A binder for this tetratricopeptide repeat protein faces a mixed chemical problem: on a largely helical surface, nonpolar side chains lie among polar and charged groups, and covering the former risks stripping water from the latter. All structures and binding outcomes described here come from computation, not measurement.

Target sequence: MAEQQEQVAPDAMMTRIGQVVMLHHGGDREEARGRFLDLWAEIGEDGDPLHRCTLAHYMADTQDDPSDELAWDLRALSAAEELSDERVAEHHQSLAMRAFYPSLHLNLAADYVKLGRSEAARSHLRRARSSVGALGDDSYGDGIRAAIGRLELRLDGDGSPGEGSGPHGPDGPGGETLGPPRQRP

Starting sequence of the 70-residue minibinder: SSFYFMEVERISKKEFDKLKKLAKKLGGKYDEEYESLVFENISKGEVVRLMETSKGEFFVLRLRNLNKRR

Predicted structure:
Amino acid sequence: MAEQQEQVAPDAMMTRIGQVVMLHHGGDREEARGRFLDLWAEIGEDGDPLHRCTLAHYMADTQDDPSDELAWDLRALSAAEELSDERVAEHHQSLAMRAFYPSLHLNLAADYVKLGRSEAARSHLRRARSSVGALGDDSYGDGIRAAIGRLELRLDGDGSPGEGSGPHGPDGPGGETLGPPRQRP
Amino acid sequence: SSFYFMEVERISKKEFDKLKKLAKKLGGKYDEEYESLVFENISKGEVVRLMETSKGEFFVLRLRNLNKRR
């Protein structure tokens, strides 16, 4: 008896990527990384930039080394830029990419924080915040805006608390940061 | 070609069971390869996949067609 199908999976590659993401969250990080690599090779350089962007974006989450994480997040941004540069003929594709830009830049900012590159992190946070207009006022958009704010506070907290006064030179209360007290080392 | 926004969300067992009932009503199919239940919610323009991890966590993956917002 034939069952009807074909009606529920119009983008099989996105489904397969999502399944590997769930596998990663289930604790099988090395297996997830291997499966992502297999999918990456299957998609290929000529593959759909949305698939490449999505996979690279989540592949970065499997990395232990912050430099490797950054490399994958940069690949994700490069794929997104390919789409907006060559295939803007369809505004549907432009709309899909706009939904990804806040997350792409937020992750890059976080990567640069881990690497001690605060100016690069701030630059990407600025881009993430300027692109949130493509997000609705729903729980997803609220989550991204909150994560941006938390990282902004962390960048100010990464100013290395010289608990007590440091012999830093200038008079102290320059550019105050909004937010909680500095975190302790 | 379709353009999809992918969301992966951890949910409670109660929510998972509720979605399983919805999946059954909407003709969902079990995917043995990925041990997950898949269904389409046409009224919301999305494809939904339900998965339980080996640690007993429950997830929902949603693929939403962004073109329908136009």

Trial 1 introduces Y34F in a binder loop, and computed binding goes up sharply. The starting design cannot be placed reliably on the target, whereas the mutant rests Phe34 against target Ala12, Thr15, Arg16 and Gln19. Removing the hydroxyl may make the ring easier to bury in this background, but without a dependable starting pose that inference is weak. The mutant becomes the current lead.

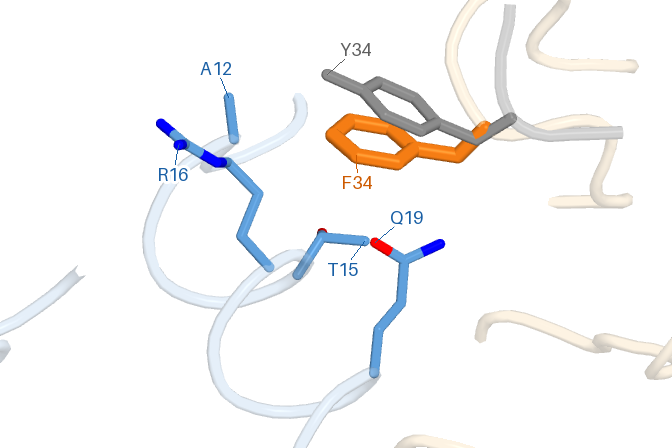
Y34F beside target Ala12, Thr15, Arg16 and Gln19 (blue), with the old side chain in gray, the new one in orange and the old binder superposed on the new pose. Each close-up shows one of several predicted models, with close polar atoms joined by dashes; a bond that most other predictions lack is treated as absent in the text.

Trial 2, D31I in strand 2, underperforms the current lead in silico by a wide margin. Binder Asp31 only grazes target Pro10, while Ile31, in a different pose, grazes target Gly136. Such marginal contacts do not explain the drop, and Asp31 is retained.

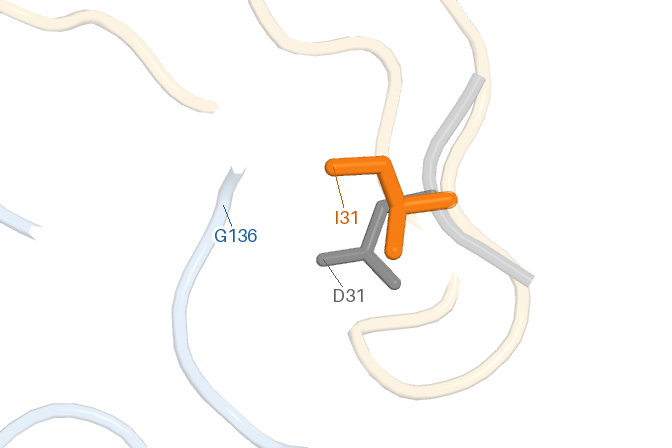
D31I near target Gly136, with the old binder superposed on the new pose.

Trial 3 places M51Y in strand 4 and is predicted to improve binding. Like the methionine, Tyr51 lies against target Gln19 and Met22, but it also hydrogen-bonds to Gln19, and the backbone of binder Phe34 gains a hydrogen bond to the same glutamine. Tyrosine plausibly suits this mixed patch by offering both a nonpolar face and a polar partner. M51Y is carried forward.

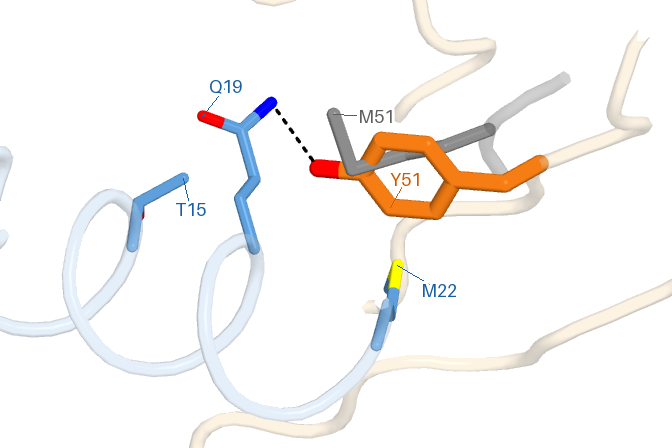
M51Y with target Thr15, Gln19 and Met22.

With M6L/E57Q, in strands 1 and 5, trial 4 outperforms the current lead in silico. Leu6 keeps the methionine's contacts with target Met14, Ile17, Gly18 and Tyr58 and adds Thr54, although a backbone hydrogen bond to Tyr58 is lost. Binder Glu57 merely brushes target Gly26, whereas Gln57 settles against it and hydrogen-bonds to its backbone. As the pose shifts, binder Phe5 gains target Leu50 and Met97, and binder Val38 replaces Glu40 against target Val8. Binder Phe34 and Leu61 release target Arg16 and Met22, respectively.

A branched leucine may fit the helical surface more snugly, and an amide can donate a hydrogen bond where a carboxylate cannot. Neither mutation is tested alone, so the gain belongs to the pair, and both join the current lead.

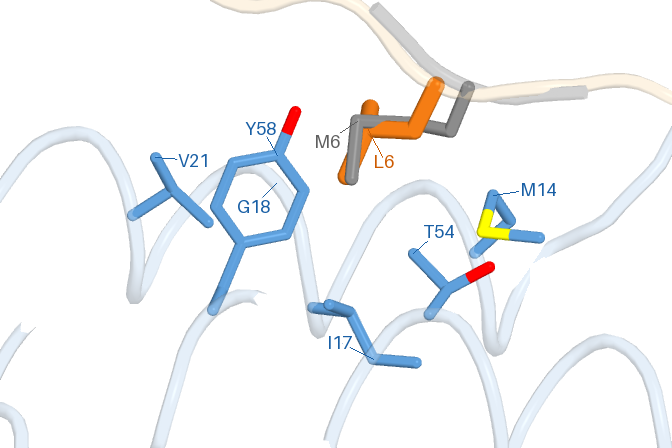
M6L among target Met14, Ile17, Gly18, Val21, Thr54 and Tyr58.

Trial 5 makes R70Q at the binder's C-terminus and leaves computed binding essentially unchanged. Neither side chain engages the target consistently, which fits the indifference to charge here. Binder Asn67 loses target His92 at no evident cost, and the mutation is not kept.

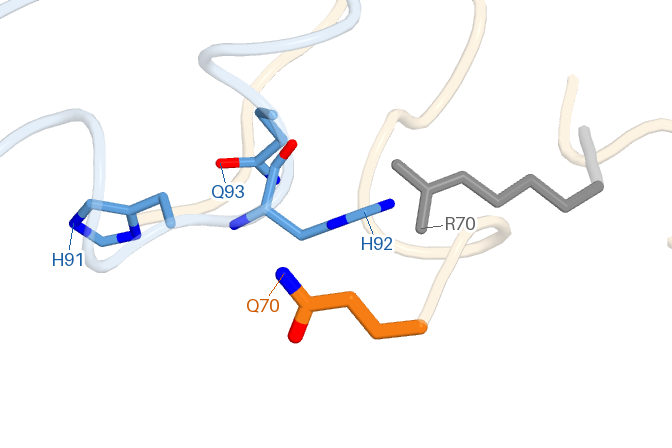
R70Q near target His91, His92 and Gln93, with the old binder superposed on the new pose.

Trial 6, F5L/L61M in strands 1 and 5, roughly matches the current lead in silico. Binder Phe5 spans target Leu50, Ala96, Met97 and Phe100, whereas the smaller Leu5 meets Phe100 and Leu178. Binder Met61 extends the leucine's contact with target Gly18 to Thr15 and Gln19, while binder Leu6 loses target Met14 and binder Leu63 loses target Pro10. Gains and losses may offset each other, and neither mutation is adopted.

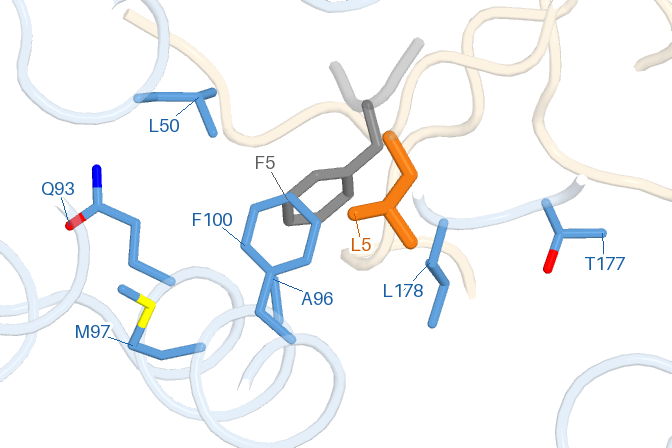
F5L with target residues including Leu50, Ala96, Met97, Phe100 and Leu178.

In trial 7, S1A at the binder's N-terminus is predicted to have little effect on binding. Ser1 skims target Gln93, and Ala1 skims target Glu90 and His92, so the hydroxyl appears dispensable. Binder Phe5, Val38 and Leu63 lose target Met97, Val8 and Pro10, respectively, without a clear penalty. Ser1 stays.

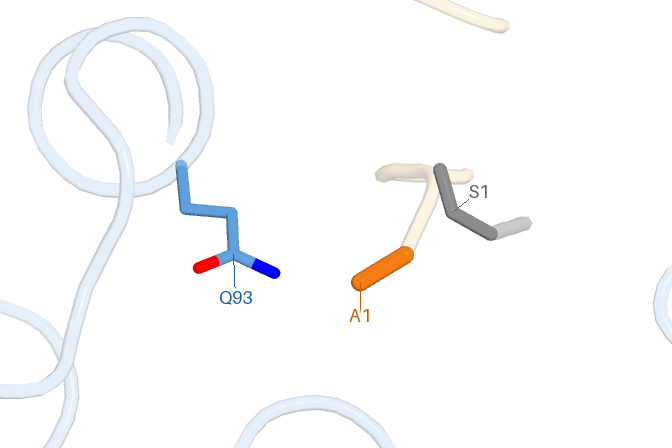
S1A beside target Gln93.

Trial 8 combines V47I/R49M in strand 4, and computed binding goes down steeply. The local partners are unchanged: target Pro10 for position 47 and target Thr15 for position 49. The pose moves, however, bringing binder Phe34 onto target Gln19 and binder Leu61 onto target Met22, while binder Phe5 leaves target Leu50, Ala96 and Met97. Added bulk or the lost positive charge could be responsible, but the contacts do not settle which. Both mutations are discarded.

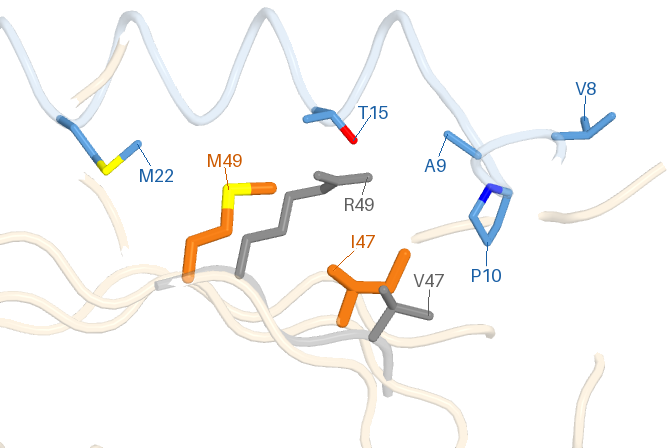
V47I/R49M with target Val8, Ala9, Pro10, Thr15 and Met22.

Trial 9, F34M/F59T in a loop and strand 5, is predicted to impair binding severely. Binder Phe34 covers target Ala12 and Thr15, whereas Met34 lies on target Gln19 and Met22 and lacks the backbone hydrogen bond to Gln19. Binder Phe59 covers target Met22 and His25, but the short Thr59 scarcely reaches His25. In the shifted pose, binder Tyr51 loses target Gln19 altogether and binder Val8 leaves target Gly18. New contacts from binder Tyr4 and Leu61 to target Asp11 and Met22 evidently do not compensate. Removing both rings probably unseats the binder from this helix, although their shares cannot be separated. Both phenylalanines remain.

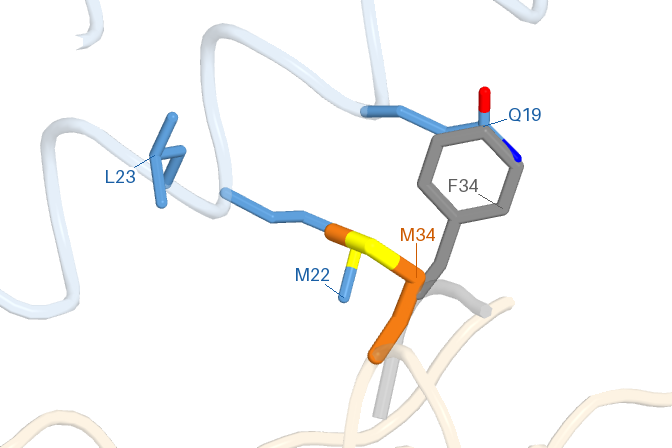
F34M near target Gln19, Met22 and Leu23, with the old binder superposed on the new pose.

With F5M in strand 1, trial 10 leaves computed binding about level. Of the ring's target partners, Met5 retains only Phe100, and the shifted pose separates binder Val38 and Asn67 from target Val8 and His92. The broad reach of Phe5 thus seems inessential, which also argues against its lost contacts alone explaining trial 8. The current lead stands.

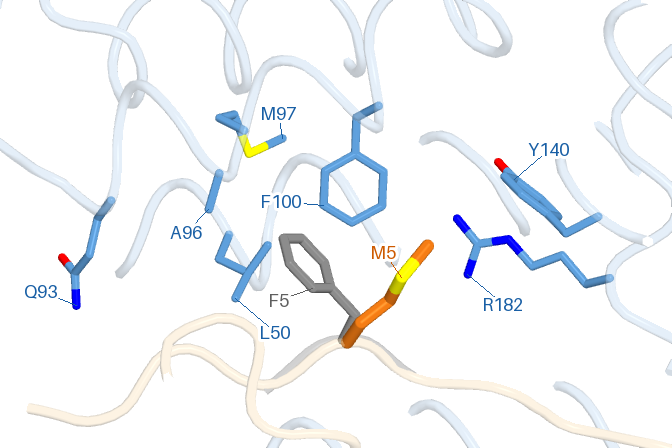
F5M with target residues including Leu50, Ala96, Met97 and Phe100.

Trial 11, the loop reversion F34Y, performs on a par with the current lead in silico. Tyr34 loses target Ala12 but keeps target Thr15 and the backbone hydrogen bond to Gln19. The large effect in trial 1 therefore depends on background, perhaps because the mutations adopted since then stabilize the pose enough to accommodate either ring. Phe34 is kept.

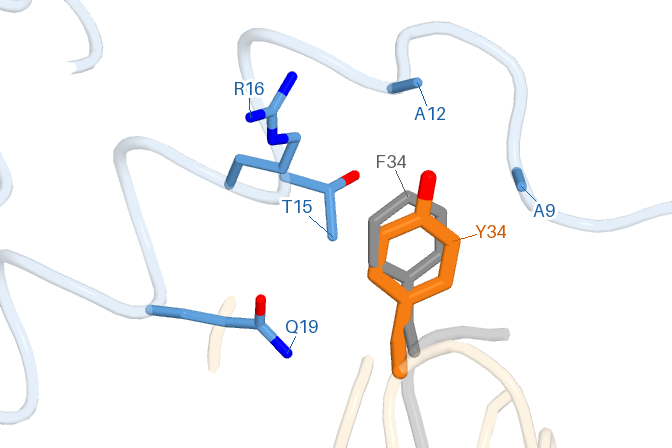
F34Y with target Ala9, Ala12, Thr15, Arg16 and Gln19.

Trial 12 puts Y51R in strand 4 and is predicted neither to improve nor to impair binding appreciably. Arg51 holds target Met22 but gives up Gln19, hydrogen bond included. The pose adjusts so that binder Phe34 leans on target Arg16 and Gln19 and binder Leu61 on target Met22, while binder Phe5 leaves target Leu50, Ala96 and Met97. The tyrosine's hydrogen bond appears replaceable, possibly through this repacking. The mutation is not taken up.

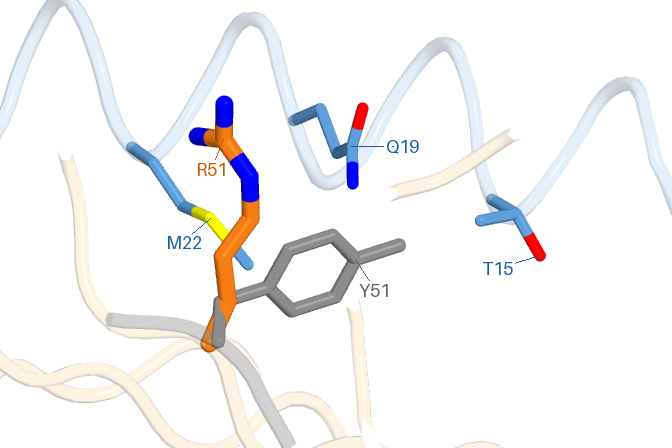
Y51R with target Thr15, Gln19 and Met22.

Trial 13, E9P/L63E in strands 1 and 5, greatly underperforms in silico. Pro9 removes a like-charge approach between binder Glu9 and target Glu176 and makes only glancing contact with target Gln183. Binder Glu63 trades the leucine's nonpolar contacts with target Pro10 and Met14 for hydrogen bonds to Thr15 and the Asp11 backbone. The pose shifts, and binder Phe3 loses target Leu50, Leu83 and Gln93. Proline, lacking a backbone NH, may disrupt the strand, and a carboxylate is costly to bury, so either mutation could account for the decline. Neither is kept.

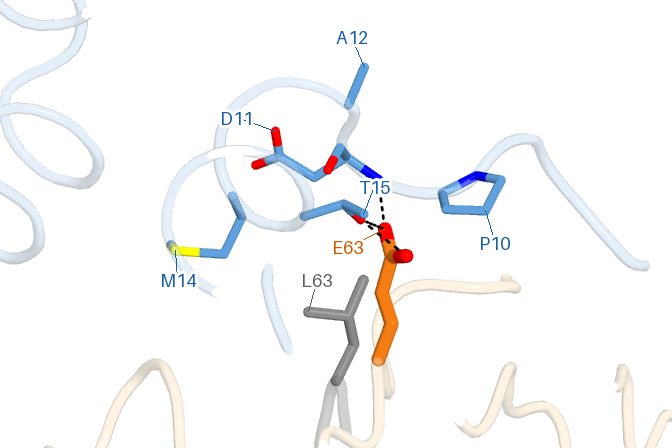
L63E with target Pro10, Asp11, Ala12, Met14 and Thr15.

Trial 14 introduces E32Y/V47W, in a loop and strand 4, and computed binding holds roughly steady. Binder position 32 has no lasting target contact in either form. Where Val47 meets only target Pro10, Trp47 stretches along target Gln7, Val8, Ala9 and Pro10. With the accompanying shift, binder Phe34 gains target Arg16 and binder Val38 loses target Val8. There seems to be room for a large ring but no net reward, and the pair is set aside.

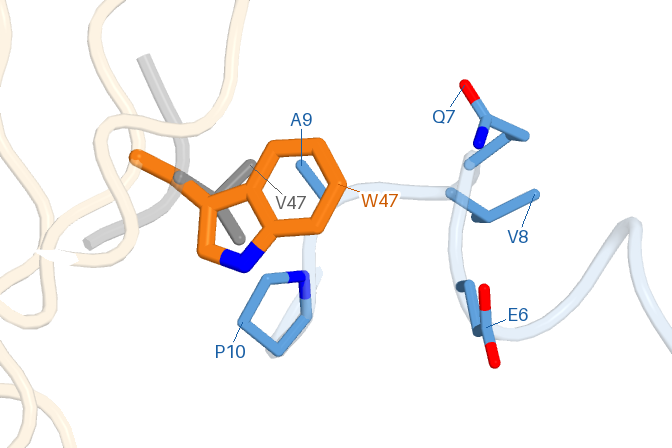
V47W along target Glu6, Gln7, Val8, Ala9 and Pro10.

Trial 15, R69I in the C-terminal loop, is comparable to the current lead in silico. Binder Arg69 forms a salt bridge with target Asp138, whereas Ile69 finds no regular partner. Again the pose shifts, with binder Phe34 gaining target Arg16 and binder Val38 losing target Val8. An ion pair near a chain end may contribute little because water competes for both charges. Arg69 stays.

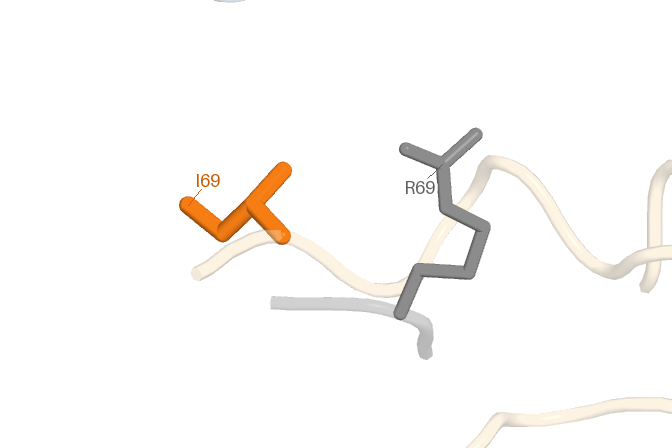
R69I with the old binder superposed on the new pose and no target residue near enough to draw.

The best design overall is the one from trial 4. It carries M6L/Y34F/M51Y/E57Q, has a confidently predicted interface and far outperforms the starting design in silico.

Final sequence: SSFYFLEVERISKKEFDKLKKLAKKLGGKYDEEFESLVFENISKGEVVRLYETSKGQFFVLRLRNLNKRR

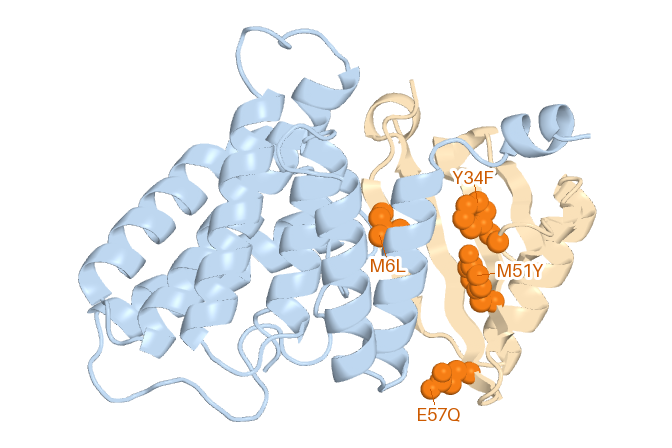
The whole final complex, with the target in pale blue, the binder in pale orange and side chains that differ from the start as orange spheres.

The predictions favor a mostly nonpolar binder sheet laid across the target from Pro10 to Gly26. Aliphatic binder residues Leu6, Val8, Leu61 and Leu63 cover the surface around target Met14 and Gly18, flanked by Phe59 and an aromatic ring at position 34, where phenylalanine serves in both backgrounds tested. Binder position 51 suits tyrosine or arginine, each combining a polar end with enough carbon to cover target Met22. Gln57, favored together with Leu6, supplies an amide for the backbone of target Gly26. Binder Phe3 and Phe5 reach a second nonpolar patch around target Leu50, though position 5 also accepts smaller hydrophobic side chains.

Substitutions at the binder's ends make little predicted difference, and extra contacts do not by themselves raise computed binding. The changes that the predictions disfavor are isoleucine in place of Asp31, the V47I/R49M pair, loss of the rings at positions 34 and 59 together, and a strand proline at position 9 combined with a carboxylate at position 63.